# Shaping an antibody against ribosomal protein eS24

How does an antibody hold a surface where charged side chains, hydrophobic patches and exposed backbone lie side by side? Polar groups covered by a binder give up their water and need new partners, while nonpolar groups need a close fit. Our target, small ribosomal subunit protein eS24 from a Hadesarchaea archaeon, poses both problems.

Target sequence: MEIRVVERKENPLVGREEIRFEVLHPGEATPSRQAVRSQLASLLGAEEDLLVILRLRTHQGSSTTLGLAHLYRSPEILSKFAPKHLLQRGVKKEEGEKKEEKKEGGEKGGEG

Starting antibody Fv: VH: EVQLVESGPSLVKPSQTLSLTCSVTGDSITSVSWNWIRKFPGNKLEFMGYISFRGSTFYKPSLKSRISITRDTSKNQYFLQLNSVTAEDTATYYCARQLRSLFPLGNGLEYWGQGTSVTVSS VL: DIQMTQTTSSLSASLGDGITISCRASQDIPNFLNWYQQKPDGTVKLLIYYANKLLSGVPSRFSGSGSGTDYSLTISNLEQEDIATYFCQQVRGYSRTFGGGTKLEIK

Backbone model:
Amino acid sequence: MEIRVVERKENPLVGREEIRFEVLHPGEATPSRQAVRSQLASLLGAEEDLLVILRLRTHQGSSTTLGLAHLYRSPEILSKFAPKHLLQRGVKKEEGEKKEEKKEGGEKGGEG
Amino acid sequence: EVQLVESGPSLVKPSQTLSLTCSVTGDSITSVSWNWIRKFPGNKLEFMGYISFRGSTFYKPSLKSRISITRDTSKNQYFLQLNSVTAEDTATYYCARQLRSLFPLGNGLEYWGQGTSVTVSS
Amino acid sequence: DIQMTQTTSSLSASLGDGITISCRASQDIPNFLNWYQQKPDGTVKLLIYYANKLLSGVPSRFSGSGSGTDYSLTISNLEQEDIATYFCQQVRGYSRTFGGGTKLEIK
């Protein structure tokens, strides 16, 4: 999948950015919220846990998903203003890092 | 004042698991994100991964199959486990605190521990 | 993974001089770049984040510049305390690669 940011708007009163974006996924199923959140955070150079996906909408038969996200400036602001149900929705577990480690060699890190 | 201290074995045999502890004073490990970095012989630095303020973990892709970062908030400690080590894992290991302010732009590592030297040798 | 290249591995300069340390990324990292100083005793300090933002408490003689794939750290009016190795780090995604470092000596 590929993500394009359509608009970024700062909301200084809350201390967040409001981000409209598109997910291009030709020949693929609609991507999960977690996959979108991870890739969007990477694109923005942002901490993934400060990024909240508010909405993902795919037109029927479309390979494009339209999205809305908020990126918070700090954990304190996130806890005060983010919808709590979306924070819990993005946190699948406290142990998820060891799941699905991929047994094939995976990516090789030659850099350093 | 924020201080980070690495502890663990200085010698680990190949194929074993390297386990390190970072003890944090002067700040809560639930306030920001906490990293593991290593420096190889030859002075090359490598980011390994971090644990976020919420306990989510994020790893360098090349290490993802071997690495685990966990925390114990009651002890204000976080941990590195690196499985199946080889001589290439010989390095000085640092824990580091991510920049508190200026998120989302603050991915810098503001405070570092002194580092702990680990040799992987049979 | 994004490779970071610091082509100059060491520099010599005189007190009071200015120097520039270069860092190049193998692909675009739109200002997702940090600069670190490692002193000879091994202590590490963050100097610059987001390519050009000076961390509070860092002397104003340090500055960062660049965009895209090409970035620089400039140190003006060199002082003895500036003897160190300087590293860039890209922070686009989770590869977060460091450059190979540039060692600064004062002659």
């Amino acid at each position: 999948m590929e993500i394009r940011v359509v608009e970024r708007k700062e909301n200084p009163l809350v201390g967040r950015e409001e981000i409209r974006f598109e997910v291009l996924h030709p020949g693929e199923a609609t991507p999960s919220r977690q996959a979108v959140r991870s890739q969007l955070a990477s694109l923005l150079g942002a901490e993934e846990d400060l990024l909240v996906i508010l909405r993902l909408r795919t037109h029927q038969g479309s390979s494009t998903t339209l999205g809305l996200a908020h990126l918070y400036r700090s954990p304190e602001i996130l806890s005060k203003f983010a919808p709590k149900h979306l924070l819990q929705r993005g946190v699948k577990k406290e142990e998820g890092e060891k799941k699905e480690e991929k047994k094939e060699g995976g990516e090789k890190g030659g850099e350093g | 004042e924020v201080q980070l201290v690495e502890s663990g074995p200085s010698l680990v045999k190949p194929s074993q698991t390297l386990s390190l502890t970072c003890s944090v004073t002067g700040d809560s490990i639930t306030s920001v994100s906490w990293n593991w970095i290593r420096k190889f012989p030859g002075n090359k630095l490598e980011f390994m991964g971090y644990i976020s303020f919420r306990g989510s973990t994020f790893y360098k892709p090349s290490l993802k199959s071997r690495i685990s970062i966990t925390r114990d908030t009651s002890k204000n400690q976080y941990f590195l486990q690196l499985n199946s080590v080889t001589a290439e894992d010989t390095a000085t290991y640092y824990c580091a605190r991510q920049l508190r302010s200026l998120f989302p732009l603050g991915n810098g590592l503001e405070y570092w521990g002194q580092g702990t030297s680990v040799t992987v040798s049979s | 993974d994004i490779q970071m290249t610091q082509t100059t591995s060491s520099l010599s300069a005189s007190l009071g001089d200015g120097i520039t340390i270069s860092c190049r990324a193998s692909q675009d990292i739109p200002n997702f770049l940090n600069w670190y100083q490692q002193k000879p005793d091994g202590t590490v300090k963050l100097l610059i984040y987001y390519a050009n933002k000076l961390l509070s408490g860092v002397p104003s003689r340090f500055s960062g510049s660049g965009s895209g794939t090409d970035y620089s750290l400039t140190i003006s009016n060199l002082e003895q305390e500036d003897i160190a190795t300087y590293f860039c780090q890209q922070v686009r995604g989770y590869s977060r690669t460091f450059g190979g470092g540039t060692k600064l000596e004062i002659k």

H: and L: mark heavy- and light-chain residues, numbered sequentially along each chain; unprefixed residues belong to the target. All structures and outcomes here are computed, not measured.

## Round 1

H:Phe58Leu replaces a CDR-H2 ring that rests against Glu48 and Asp49. With this change, predicted binding appears diminished. No reliable pose emerges, but leucine may lack the broad face needed to cover these side chains.

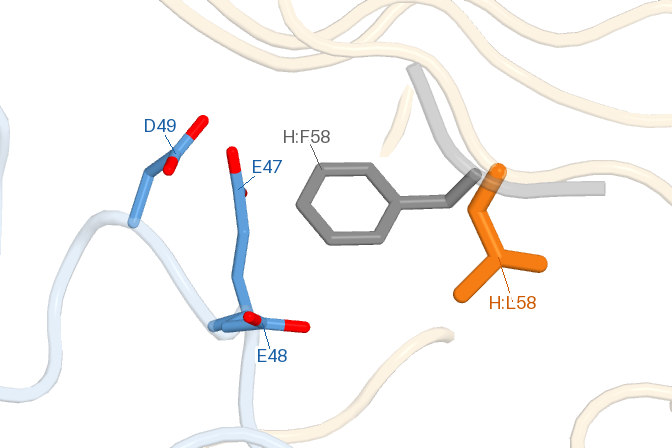
H:Phe58Leu beside Glu47, Glu48 and Asp49, with the old side chain gray, the new one orange and target residues blue. Dashes in these pictures mark polar contacts in a single prediction; a bond that most other predictions lack is treated as absent in the text.

## Round 2

H:Arg54His changes an arginine that touches Asp49, Leu87 and Val91 and hydrogen-bonds to the Leu87 backbone, despite the like charge of Arg37 nearby. The variant is predicted to perform worse than the starting design. Its pose is uncertain; the shorter histidine probably cannot reach the same partners.

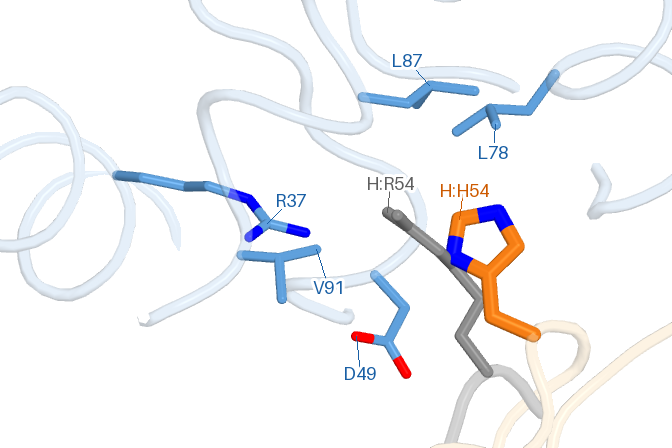
H:Arg54His with Arg37, Asp49, Leu87 and Val91.

## Round 3

In H:Thr57Tyr + L:Phe32Tyr + L:Gly93Leu, the threonine has no stable contact, the phenylalanine lies against Leu44 and Gly45, and the glycine grazes Ser42. Modelled binding is weakened. All three residues grow, so crowding is plausible, but without a dependable pose we cannot assign blame.

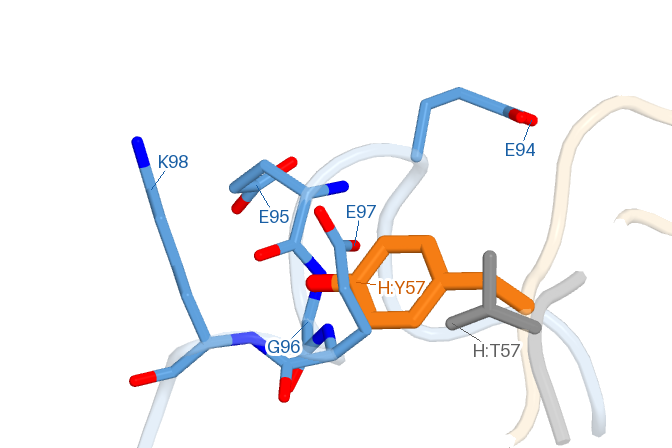
H:Thr57Tyr laid onto the earlier design's pose, near Glu94 through Lys98.

## Round 4

L:Thr97Asn alters a CDR-L3 residue with no lasting target contact. The variant is expected to bind less tightly than the starting design. Its placement is uncertain, and contacts do not explain the loss.

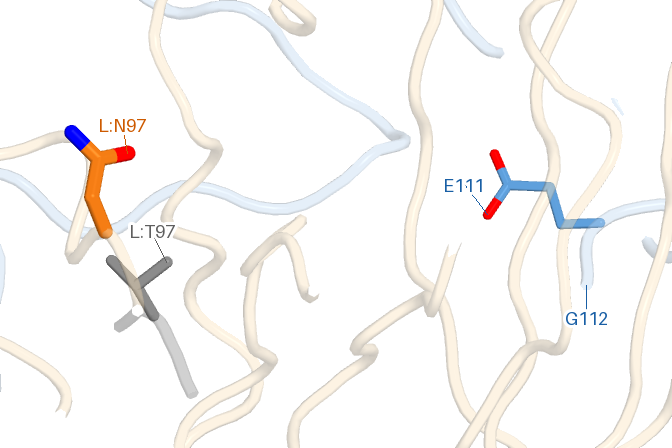
L:Thr97Asn with Glu111 and Gly112.

## Round 5

H:Gly55Tyr + H:Thr57Ser + H:Phe103Tyr changes two residues without steady contacts and a phenylalanine that touches Arg73 and bonds with it backbone to backbone. The binder is predicted to grip worse, and no clear pose results. Losing glycine could strain the CDR-H2 turn, though this round cannot separate the changes.

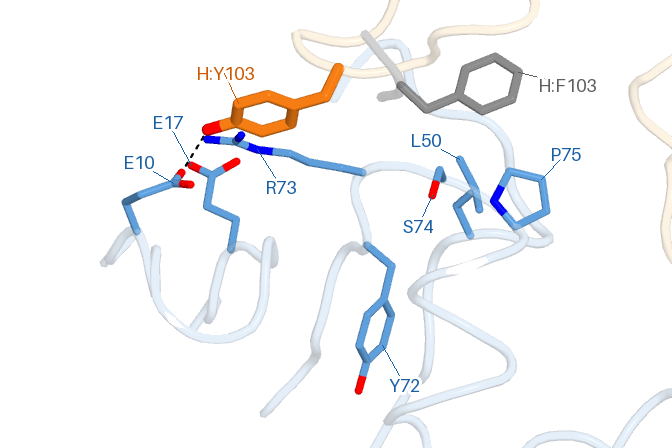
H:Phe103Tyr with Glu10, Glu17, Tyr72 and Arg73.

## Round 6

H:Arg100Tyr replaces a CDR-H3 arginine that makes no consistent contact. In its presence, computed binding is enhanced, and we carry it forward.

The tyrosine hydrogen-bonds to Glu47 and nestles against that residue, Leu50, Ser74 and Pro75. The pose shifts: H:Leu102 gains a backbone hydrogen bond to Arg73, while those from H:Tyr50 to Glu47 and L:Tyr94 to Glu48 disappear. Tyrosine probably suits this spot because it offers both a ring for the nonpolar patch and a hydroxyl for the carboxylate.

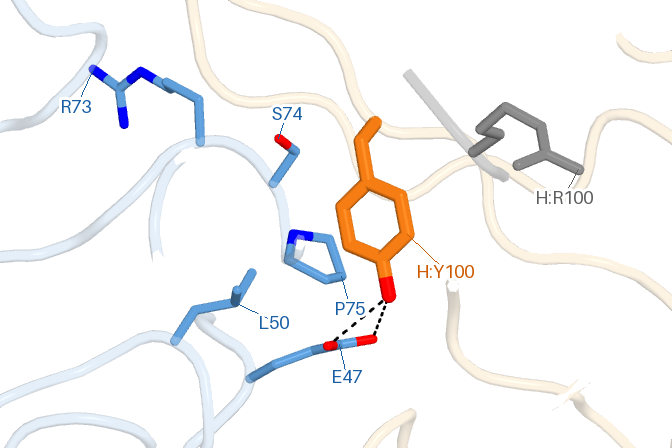
H:Arg100Tyr among Glu47, Leu50, Ser74 and Pro75.

## Round 7

H:Leu105Ile rebranches a side chain that touches Arg73. The variant is predicted to perform on par with the best design so far and is not kept. Isoleucine contacts Arg16, Glu17 and Leu71 through Arg73, with a backbone hydrogen bond to Glu17. However, H:Leu102 and H:Phe103 lose interactions with Arg73, and H:Arg54 no longer leans on Leu87, so gains and losses may cancel.

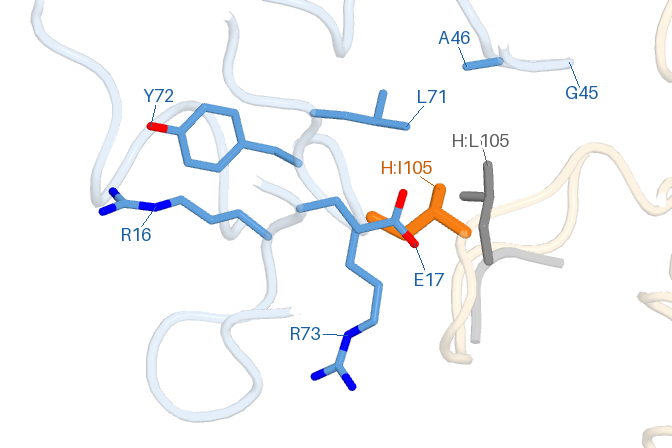
H:Leu105Ile with Arg16, Glu17 and Leu71 through Arg73.

## Round 8

H:Leu102Gly strips the side chain from a residue whose backbone hydrogen-bonds to Arg73. Modelled binding is strengthened, and this becomes the best design so far. The glycine only brushes Arg73, but neighbouring H:Phe103 now reaches Arg16. A smaller, more flexible residue may let the loop settle against the target's strands.

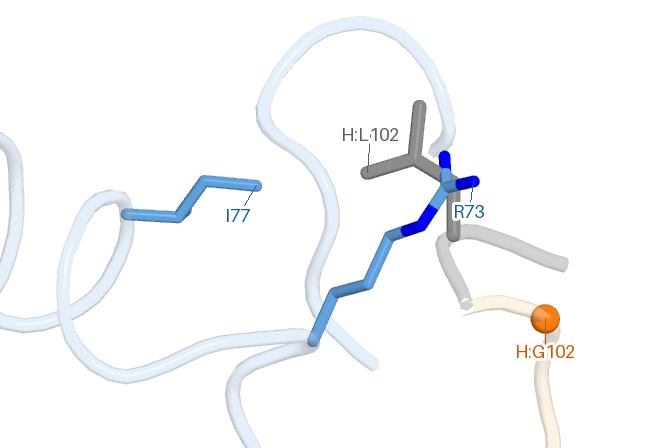
H:Leu102Gly near Arg73 and Ile77.

## Round 9

H:Ser52Asn + H:Phe53Tyr + H:Phe58Tyr alters the serine bonded to Asp49, the ring covering Asp49, Leu50, Pro75 and Leu78, and the ring beside Glu48. The variant is expected to bind far less tightly than the best design so far. No trustworthy pose remains. This closely fitted region may lack room for larger polar groups, but no single change is isolated.

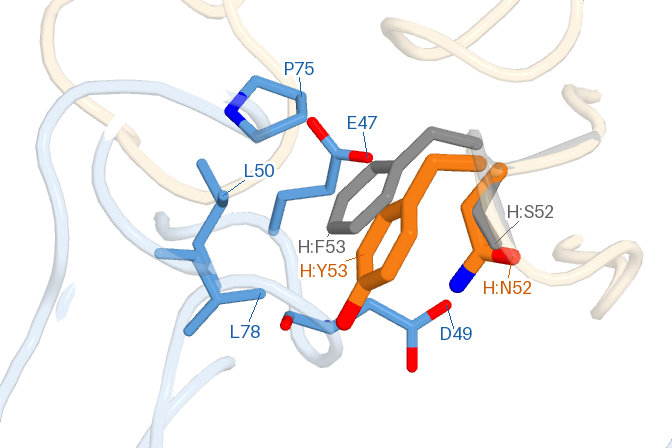
H:Ser52Asn + H:Phe53Tyr laid onto the earlier design's pose, near Asp49, Leu50, Pro75 and Leu78.

## Round 10

L:Leu55His changes a CDR-L2 residue with no regular contact. The predicted grip is about the same, and the change is not kept. Histidine also stays off the target, which probably explains the tolerance, although a few contacts shift elsewhere.

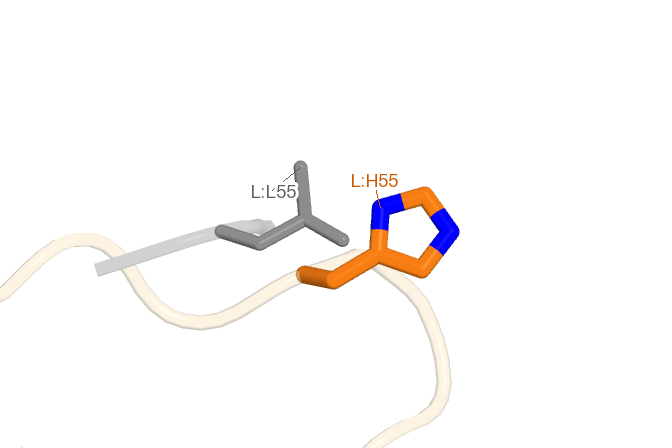
L:Leu55His, with no target residue close enough to draw.

## Round 11

H:Ser33Asn + H:Pro104Lys + H:Leu105Tyr replaces a serine hydrogen-bonded to Glu47 and two CDR-H3 residues currently without stable contacts. With these changes, computed binding is sharply diminished and the pose is unresolved. Disturbing the Glu47 bond or losing proline's restraint on the loop could each contribute.

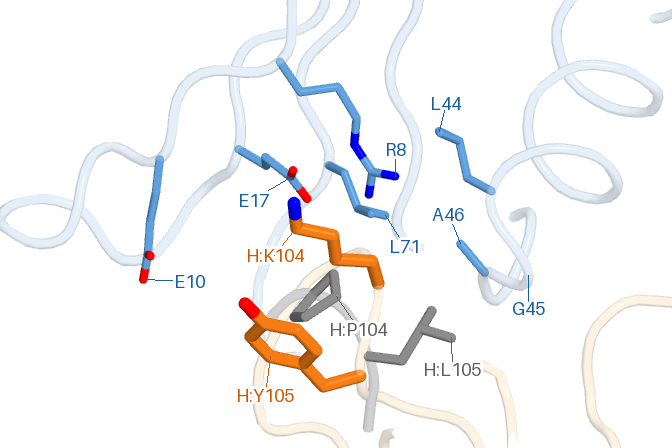
H:Pro104Lys + H:Leu105Tyr laid onto the earlier design's pose, near Arg8, Glu17, Leu44 and Leu71.

## Round 12

H:Leu105Ile returns, now alongside H:Gly102, where the leucine has no steady contact. It is predicted to perform about as well as the best design so far, so leucine stays. Isoleucine again bonds to Glu17 through its backbone and touches Leu71 through Arg73. Extra contacts need not bring a better prediction.

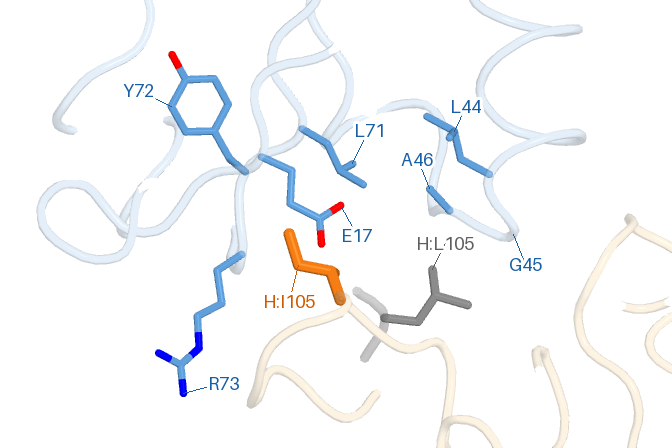
H:Leu105Ile beside Glu17, Leu71, Tyr72 and Arg73.

## Round 13

In H:Ser56Met + H:Phe103Tyr + H:Pro104Arg, the serine hydrogen-bonds to Asp49, the phenylalanine touches Glu10, Gly15, Arg16 and Arg73, and the proline has no lasting contact. Modelled binding is reduced.

The tyrosine gains a hydrogen bond to Glu10, and the arginine forms a salt bridge with Glu17 but also approaches the positive Arg8. Methionine touches Asp49 without bonding to it. Repulsion and the lost bond may outweigh the gains.

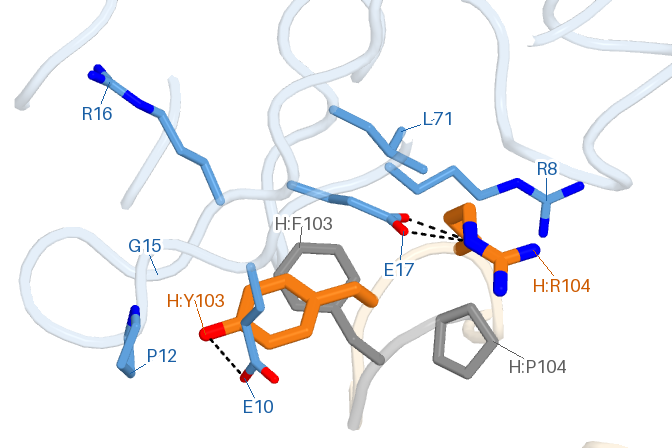
H:Phe103Tyr + H:Pro104Arg with Arg8, Glu10, Arg16 and Glu17.

## Round 14

H:Phe53Tyr + H:Arg54Lys + H:Leu105Ser changes the ring over Leu50, Pro75 and Leu78, the arginine bonded to the Leu87 backbone, and a leucine without steady contact. The variant is expected to bind much more weakly than the best design so far, and has no credible pose. H:Tyr53 also appears in round 9, suggesting, without proving, that its hydroxyl suits this nonpolar patch poorly.

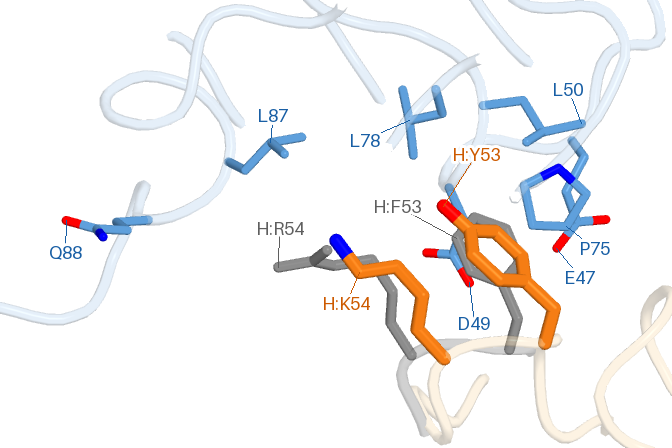
H:Phe53Tyr + H:Arg54Lys near Asp49, Leu50, Leu78 and Leu87.

## Round 15

H:Asn107Ile replaces an asparagine that hydrogen-bonds to the Gly45 backbone. The binder is predicted to grip worse. Isoleucine rests against Ala46 and Glu47, and H:Gln98 gains a bond to Glu47, but the Gly45 bond is gone. That exposed backbone probably prefers a polar partner.

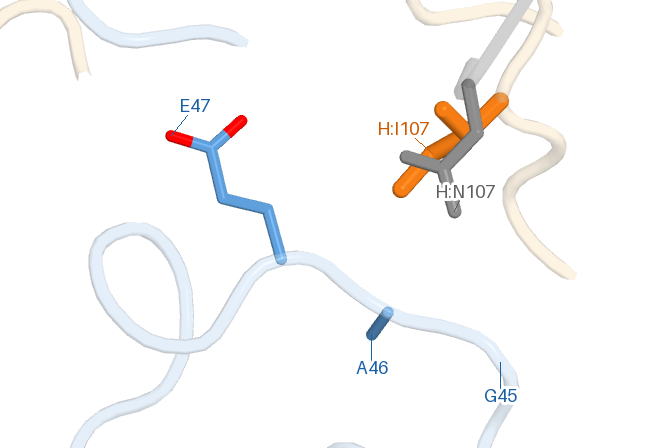
H:Asn107Ile beside Gly45, Ala46 and Glu47.

## Round 16

H:Ser101Gly + H:Leu105Ile + H:Gly106Thr changes a serine that skims Arg73 and two residues without consistent contacts. With these changes, computed binding is enhanced, and all three are kept.

H:Gly101 bonds through its backbone to Arg73, and H:Ile105 does so to Arg8 and Glu17 while covering Leu71 through Arg73. H:Thr106 bonds to the Gly45 backbone, where H:Asn107 adds a backbone-to-backbone bond. Since isoleucine alone is neutral twice, the gain probably needs one or both of its companions.

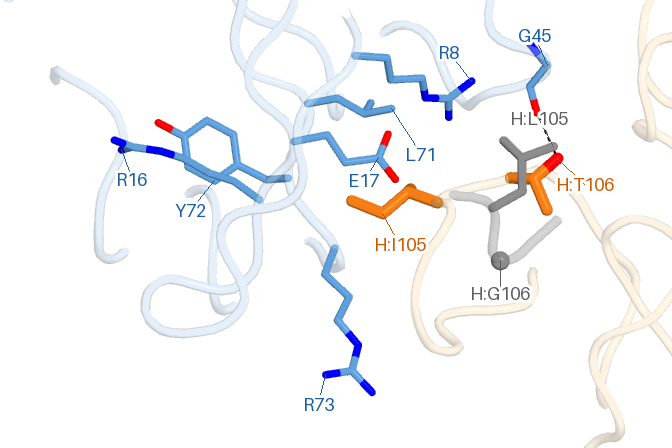
H:Leu105Ile + H:Gly106Thr with Arg8, Glu17, Gly45 and Leu71 through Arg73.

## What the target asks of a binder

The best design overall carries H:Arg100Tyr + H:Ser101Gly + H:Leu102Gly + H:Leu105Ile + H:Gly106Thr, all in CDR-H3. It is predicted to bind far better than the start, with a confidently modelled interface.

Final sequence: VH: EVQLVESGPSLVKPSQTLSLTCSVTGDSITSVSWNWIRKFPGNKLEFMGYISFRGSTFYKPSLKSRISITRDTSKNQYFLQLNSVTAEDTATYYCARQLYGGFPITNGLEYWGQGTSVTVSS VL: DIQMTQTTSSLSASLGDGITISCRASQDIPNFLNWYQQKPDGTVKLLIYYANKLLSGVPSRFSGSGSGTDYSLTISNLEQEDIATYFCQQVRGYSRTFGGGTKLEIK

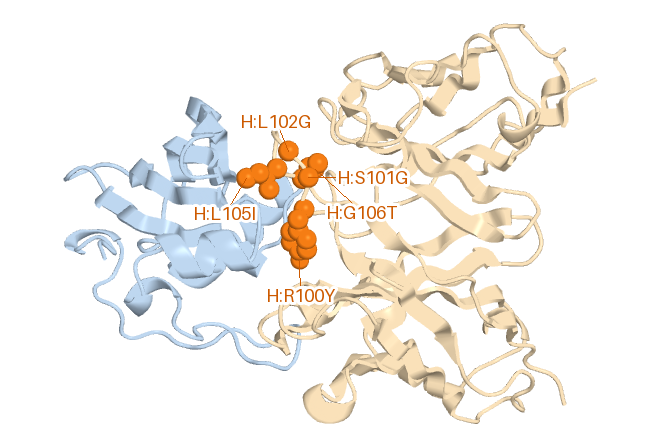
The final complex, with the target pale blue, the binder pale orange and the changed side chains as orange spheres.

The predictions favor hydroxyl groups facing the acidic stretch: H:Ser33 and H:Tyr100 at Glu47, and H:Ser52 at Asp49. Beside them, the rings of H:Phe53 and H:Tyr100 cover Leu50 and Pro75, and the long H:Arg54 reaches the Leu87 backbone.

In CDR-H3, they favor glycine at H:102 and, as a set, H:Gly101, H:Ile105 and H:Thr106. Nonpolar H:Phe103 and H:Ile105 lie across the strands around Arg16 and Glu17, while polar H:Thr106 and H:Asn107 meet the Gly45 backbone. L:Phe32, L:Arg92 and L:Tyr94 border Ser42 through Gly45.

The predictions argue against smaller residues at H:54 and H:58 and a hydrophobic one at H:107. More tentatively, since these appear only in combinations, they disfavor tyrosine at H:53 or H:103 and a positive charge in place of H:Pro104.